# Mutating a minibinder against a DsrE family protein

The binder covers a largely acidic stretch of helices and loops on its target, a DsrE family protein from Pseudomonadota. All structures and binding changes described here come from computation, and none has been checked by experiment.

Target sequence: MFRQSILNRVSSLCAAFMLAASASAPTLAAEGYDKQKVVYHLNEYGPQKQTAVLRNVQNHLNAVGADNIELAVVMHGNGLSLLLYPDSLSETKMKEANADDQMQARIAGLKQQGVAFKICANTLKGRNVEMDDLYDADDADIVPSGVAEIAKLQAQGYTYLKP

Starting binder, 77 residues: SVAEKRRKRLEQILAEMLMLIEQIKNDPLSDKQRERALEQIARLYRKHLKLAKKGGDEDFGAETMEYIREQIEKFAQ

Structure prediction before any mutation:
Amino acid sequence: MFRQSILNRVSSLCAAFMLAASASAPTLAAEGYDKQKVVYHLNEYGPQKQTAVLRNVQNHLNAVGADNIELAVVMHGNGLSLLLYPDSLSETKMKEANADDQMQARIAGLKQQGVAFKICANTLKGRNVEMDDLYDADDADIVPSGVAEIAKLQAQGYTYLKP
Amino acid sequence: SVAEKRRKRLEQILAEMLMLIEQIKNDPLSDKQRERALEQIARLYRKHLKLAKKGGDEDFGAETMEYIREQIEKFAQ
């Protein structure tokens, strides 16, 4: 039972990774873009909108090359729902919890391509969200303030994007 | 329940570590991709230990954790 459950989850994660890898046919990158540093501002609910944002991130990696871009996603406010486990929703002040298996696979695939996901500490406190409520969250992912982090990254030369 | 939710998370963490091990062994990774995979395994390993200790579940997946530890040591050589 335990081994079979792990095999099923590995297959799901492998499928997500394979889709990300197959999207890395970057013939346009030969004429495309210099090295980039970008920050994506994620502060809205809506699993379909959040999925579209992560697809924009994947397309961005494909166009520039994952090793030719420094890409951070900063989550605060309603955007923290991206990482919130559905079975933890009722224990928080969040209205949505969008980290189902498919969203988890999308996030894992982007992290493997070097995308940093940054978590606003003020949102954790204000929305009564525990680190254990969040998919793949670590203390190193926490920043004191989401908006302050975005300002800091821009001062370091990151371009601000909010799709 | 709280215990069921915790064990579900522990199982998910194990599955992700095993998937990363398979990627390191079988996929043509760049040096950066390999480094990120190893760092993620280390993060997940620490998270598993912390979460298991919190719930008194240190024996959960112990055989798998031993295998993962052996693979990590092998990759470091």

Initially, binder helix 1 meets target Y85, D87, E91 and Y135, while helix 2 runs from target D67, Q113 and G114 to D132 and the D136–D138 loop. Every mutation is in the binder. Each candidate is built from and compared with the incumbent, the best design so far.

## The binder's central face

With A37K in helix 2, predicted affinity falls sharply. The alanine grazes target Q112, whereas the lysine finds no lasting partner and the binder shifts. A long, charged side chain probably fits poorly here.

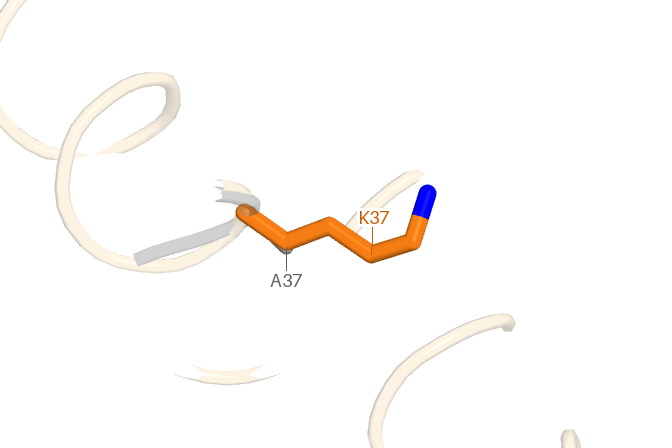
Close-up of A37K with no target residue near enough to draw; in close-ups, old side chains are gray, new ones orange and target residues blue. Each close-up shows one of several predicted models, with close polar atoms joined by dashes; a bond that most other predictions lack is treated as absent in the text.

K8I/R36F/R46I is far inferior by the score, and no reliable pose emerges. In the incumbent, K8 of helix 1 brushes target D87 and R46 of helix 2 has no steady contact. R36, also in helix 2, forms a salt bridge with target D67 and rests against Q113 and G114. Losing that bridge is a plausible cause, although three positive charges disappear together.

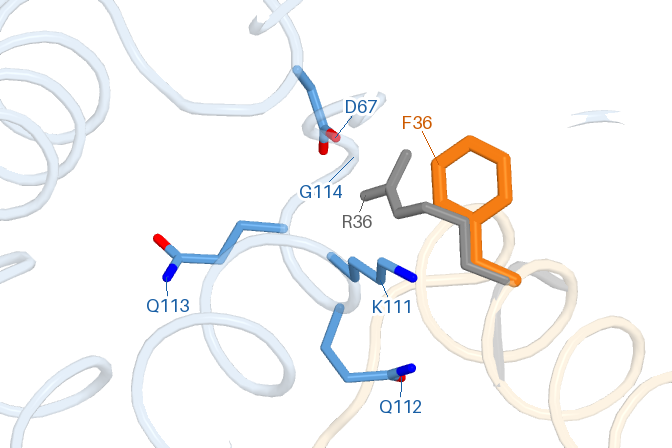
R36F with target D67, K111, Q112, Q113 and G114.

For L20Y/E63R, in helices 1 and 3, predicted affinity falls steeply. The leucine only skims target Q112; the tyrosine packs against it and hydrogen-bonds to the backbone of target A108. Position 63 stays out of contact. The binder moves and its Q40 loses a hydrogen bond to target D136, so the added contacts may come at the expense of overall fit.

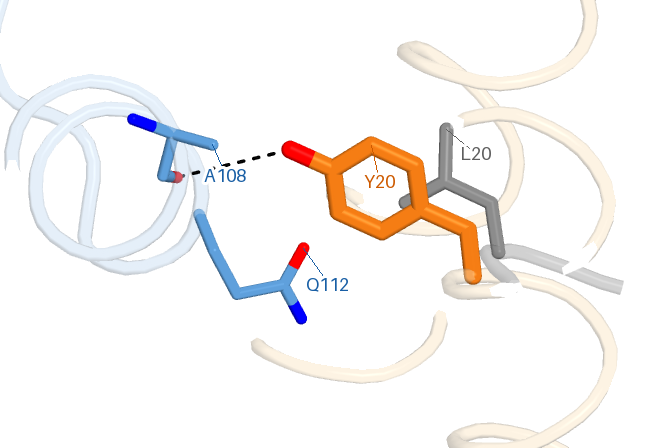
L20Y with target A108 and Q112.

A15I/R43Q produces a large fall in predicted affinity and leaves the pose uncertain. A15 of helix 1 has no steady target contact, while R43 of helix 2 lies against target D138. Removing a positive charge beside an acidic loop may be costly, but the two mutations are not separated.

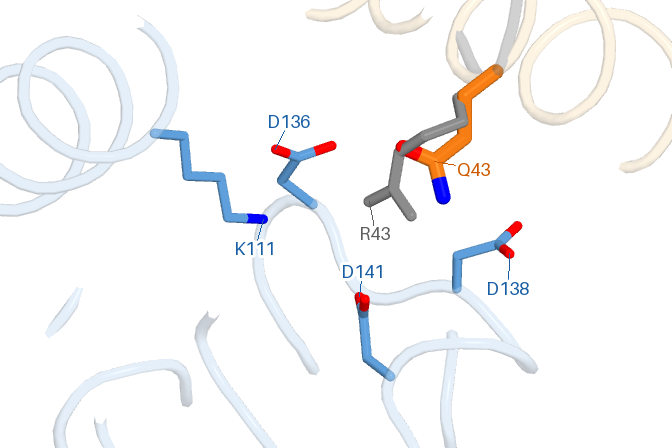
R43Q with target K111, D136, D138 and D141.

## Around target Y135, D136 and Q112

With E16D in helix 1, predicted affinity rises. The glutamate hydrogen-bonds to target Y135 but sits near the like charge of target D136. The shorter aspartate only brushes Y135 and no longer crowds D136, suggesting that relief from repulsion outweighs the lost bond. This candidate becomes the incumbent.

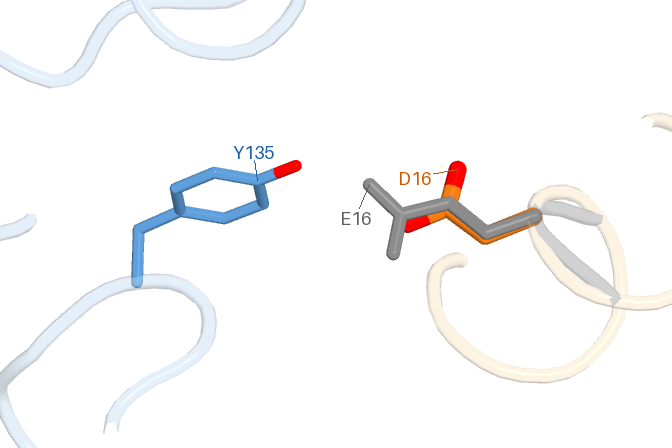
E16D with target Y135.

V2K/K5R/Q40Y is inferior by the score. In helix 1, the previously free position 2 gains a salt bridge to target E130. R5 still packs on target D87 but lacks the lysine's hydrogen bond to that residue's backbone and its bridge to E91. In helix 2, Y40 keeps the bond to target D136 and adds contacts with A108, Q112 and Y135. Binder R36, however, comes away from target G114.

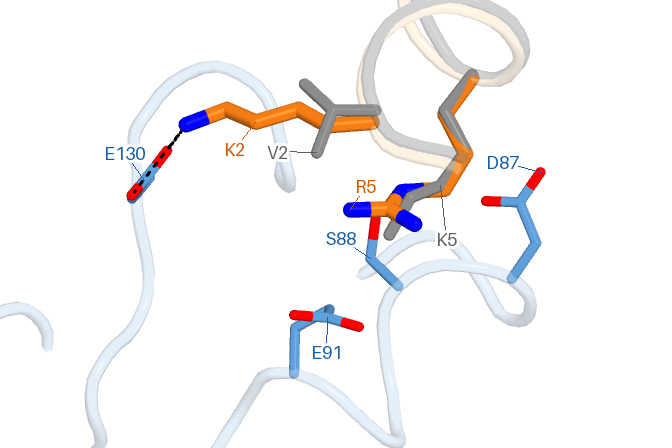
V2K and K5R with target D87, S88, E91 and E130.

For K5R/M19Q/Q40Y, predicted affinity falls heavily. R5 retains the bridge to target E91 but again lacks the D87 backbone bond, and position 19 in helix 1 has no steady contact before or after. Y40 bonds to target D136 and leans on K111 and Q112. The pose shifts, bringing binder R43 into a bridge with target D136 but also near the positive K111.

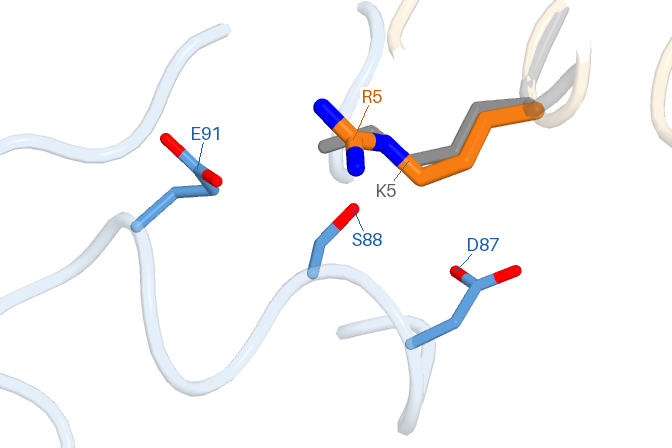
K5R with target D87, S88 and E91.

Q40Y on its own is inferior by the score. Tyrosine preserves the glutamine's hydrogen bond to target D136 and adds packing on A108, while binder L20 and Q23 reach target F17. Yet binder R36 again loses target G114, suggesting that the ring disturbs how helix 2 seats.

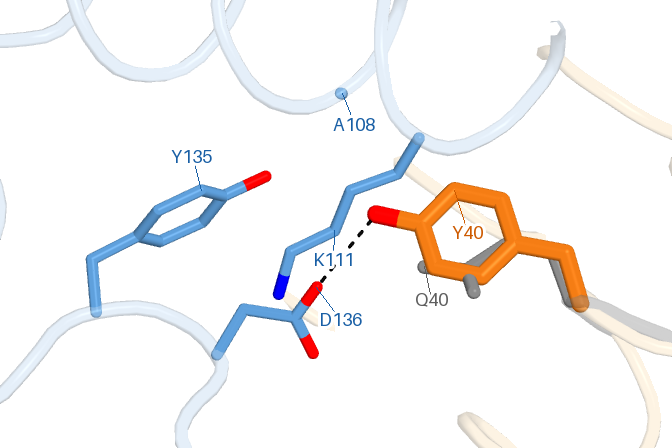
Q40Y with target A108, K111, Y135 and D136.

L14I/Q33M is superior by the score. Position 14 in helix 1 makes no steady target contact in either form. In helix 2, Q33 only grazes target Q112, whereas M33 hydrogen-bonds to it through the backbone. Better seating there is a possible explanation, though neither mutation is tested alone. Both are carried forward.

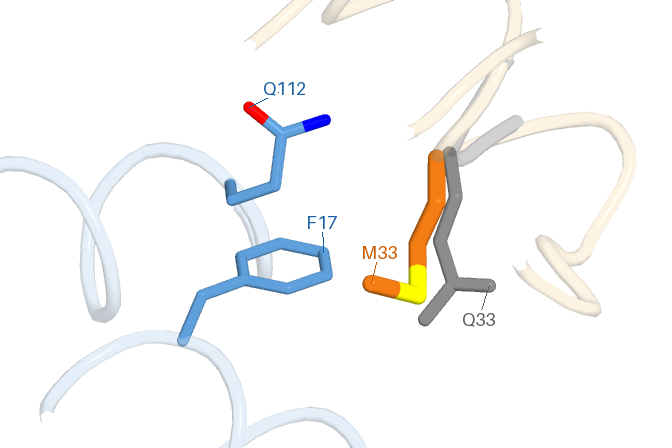
Q33M with target F17 and Q112.

## The flanks of the interface

With R9L/D27V, predicted affinity falls sharply and the binder has no dependable placement. Binder R9, in helix 1, packs on target Y85 and forms a salt bridge with D87; binder D27 is a loop residue without a steady target partner. Leucine cannot replace the bridge, although the loop change may also contribute.

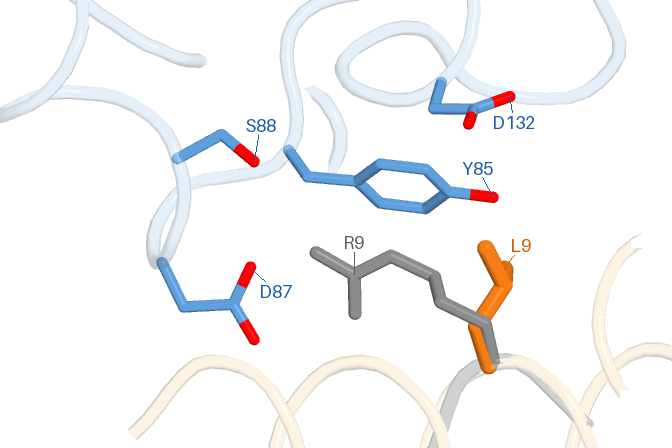
R9L with target Y85, D87, S88 and D132.

E11F/Q23L/K47I brings a rise in predicted affinity. In helix 1, position 11 trades a hydrogen bond to target S5 for packing on I6, and L23 lies against target F17 as the glutamine did. In helix 2, position 47 exchanges a bond to the backbone of target A137 for packing on D136. Binder D16 and M33 gain contact with target L13 and A20, respectively, and binder R36 regains its bridge to target D67.

Nonpolar side chains plausibly suit the target's hydrophobic N-terminal helix, but no single mutation can be credited. All three enter the incumbent.

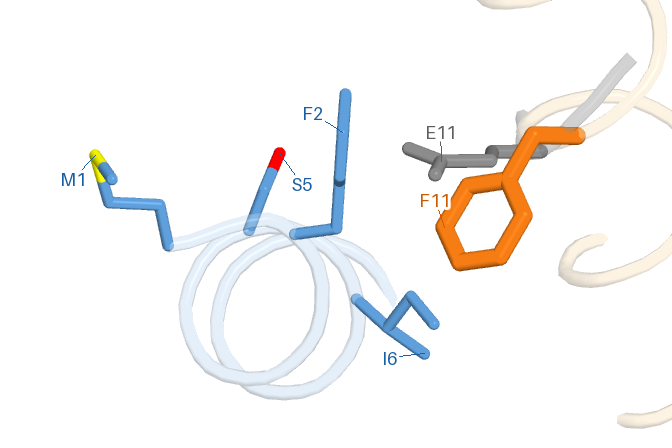
E11F with target M1, F2, S5 and I6.

## The sites at target D67 and D87

M33W/R36H is far inferior by the score, with no trustworthy pose. In the incumbent, M33 fits against target A20, A21 and Q112, and R36 bridges to target D67 while lying along Q112–G114. Tryptophan may be too bulky, and the shorter, mostly neutral histidine is a poor substitute for arginine.

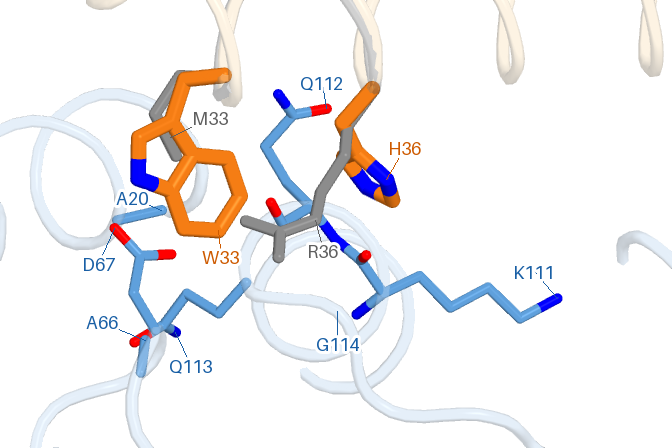
M33W and R36H with target A20, D67 and Q112–G114, among others.

For K5R/R9M/F11W, all in helix 1, the fall in predicted affinity is large and the complex is unresolved. The mutations replace the lysine that holds target D87 and E91, the arginine on target Y85 and D87, and the phenylalanine on target I6. Methionine cannot form a salt bridge, so position 9 is again a suspect, though not an isolated one.

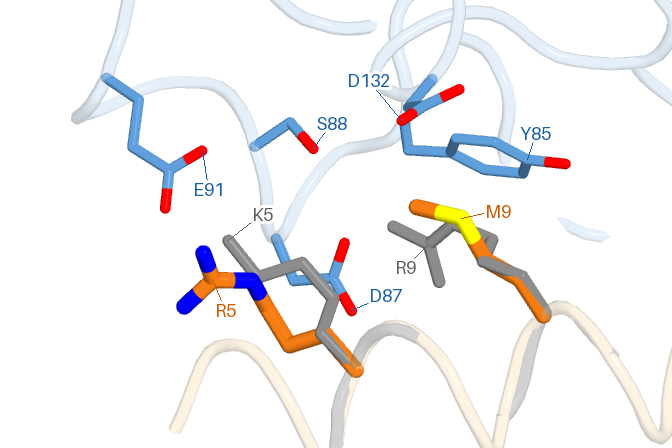
K5R and R9M with target Y85, D87, S88, E91 and D132.

With R36L/L44Q in helix 2, predicted affinity falls steeply, again without a credible pose. L44 makes only glancing contact with target D136. The more evident loss is at position 36, where leucine offers no charge to target D67.

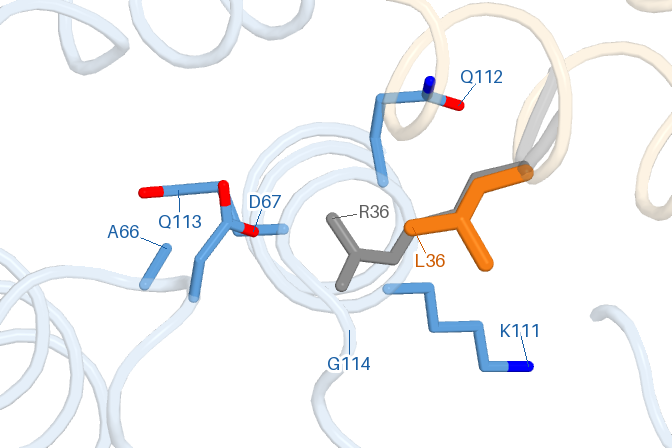
R36L with target A66, D67 and K111–G114.

R36Q alone is far inferior by the score and cannot be placed reliably. Glutamine is polar but lacks arginine's charge and reach. This candidate isolates position 36 and, together with the other replacements there, suggests that the bridge to target D67 and the packing along Q112–G114 anchor the binder.

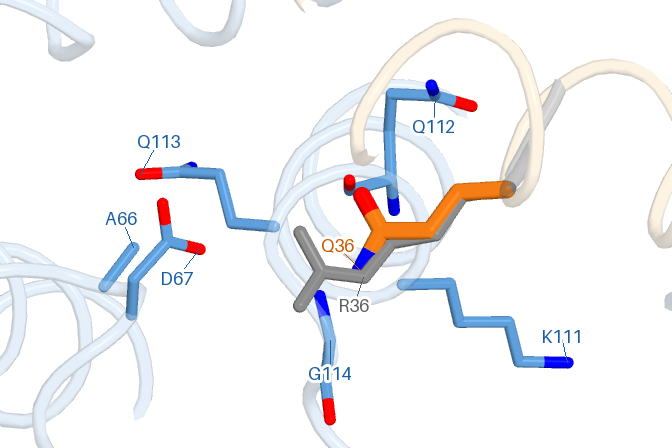
R36Q with target A66, D67 and K111–G114.

## Along the target's N-terminal helix

D16F/M33Q/Q40Y gives a large fall in predicted affinity. Binder D16 bridges to target R9 and touches L13; F16 instead lands on target A108 as the pose shifts. Q33 keeps the backbone bond to target Q112 but not the methionine's packing on A20, A21 and Q112. Y40 still bonds to target D136 and adds packing around it. These losses suggest that the binder slips away from the N-terminal helix.

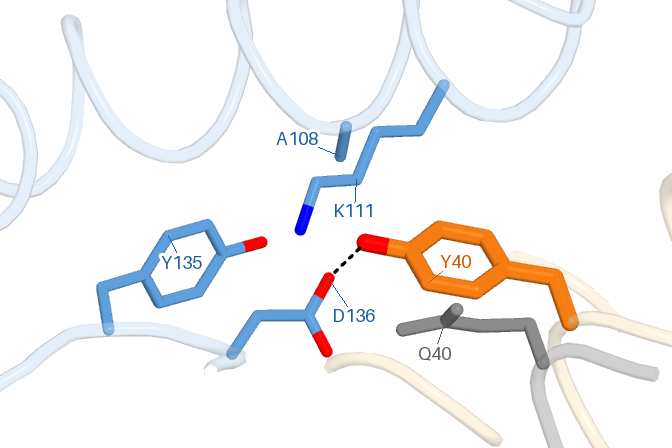
Q40Y with target A108, K111, Y135 and D136.

With M19A in helix 1, predicted affinity is essentially unchanged, and the incumbent stays. Methionine by now touches target L13, C14 and F17, while alanine reaches only F17. The extra contacts appear to contribute little.

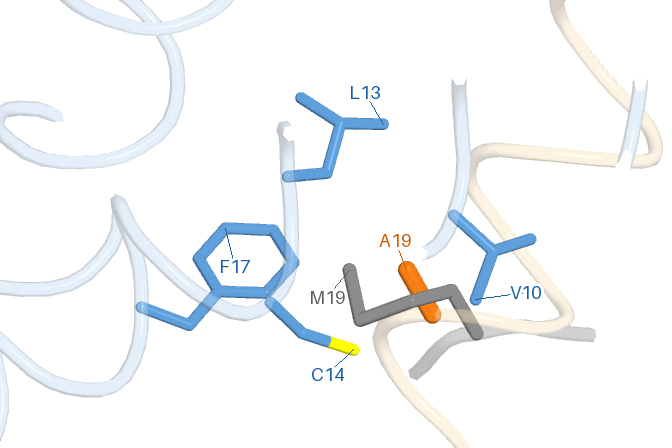
M19A with target V10, L13, C14 and F17.

For L20W, predicted affinity falls sharply and no convincing pose is found. Leucine packs against target F17. Since the candidate carrying tyrosine here also fared poorly, the site probably has little room for a large aromatic ring.

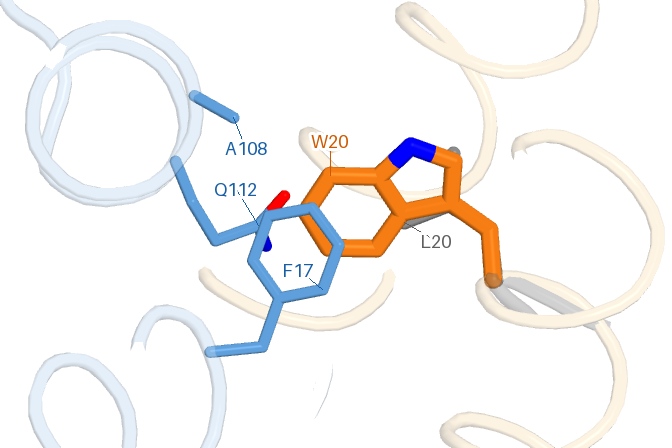
L20W with target F17, A108 and Q112.

## What the target favors

The best design carries E11F/L14I/E16D/Q23L/Q33M/K47I. It is far superior to the start by the score, and its interface is predicted with confidence.

Final sequence: SVAEKRRKRLFQIIADMLMLIELIKNDPLSDKMRERALEQIARLYRIHLKLAKKGGDEDFGAETMEYIREQIEKFAQ

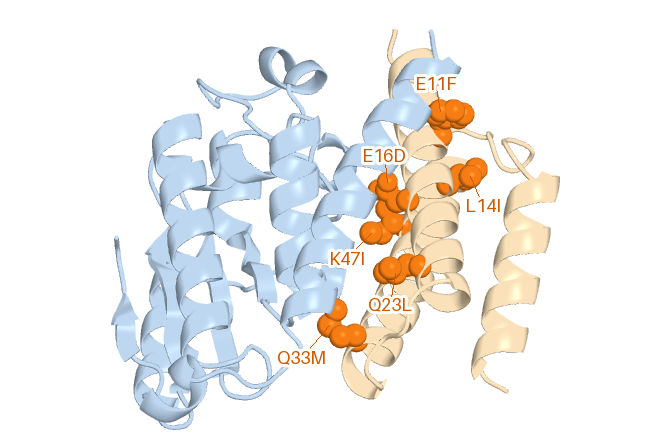
The final complex, with the target pale blue, the binder pale orange and the side chains that differ from the start as orange spheres.

The predictions favor positive side chains facing the target's acidic patches. Arginine at binder position 36, paired with target D67, has the clearest support. Binder K5, K8 and R9 engage the target's D87/E91 patch, while binder R43, R46, K50 and K54 bridge to acids between target E130 and D141, although their individual contributions are untested.

Against the target's N-terminal helix, the predictions favor nonpolar packing from binder F11, L20, L23 and M33, with a short aspartate at 16 beside target R9. Position 19 tolerates either methionine or alanine. At target D136, the favored design offers a hydrogen bond from Q40 and packing from I47.

The computed results argue against replacing binder R36, placing lysine at 37, or introducing tryptophan at 20 or tyrosine at 40. Removing the charge at binder position 9 or 43 also looks risky, on evidence from combined mutations only. Additional contacts are not enough when they appear to unseat the existing ones.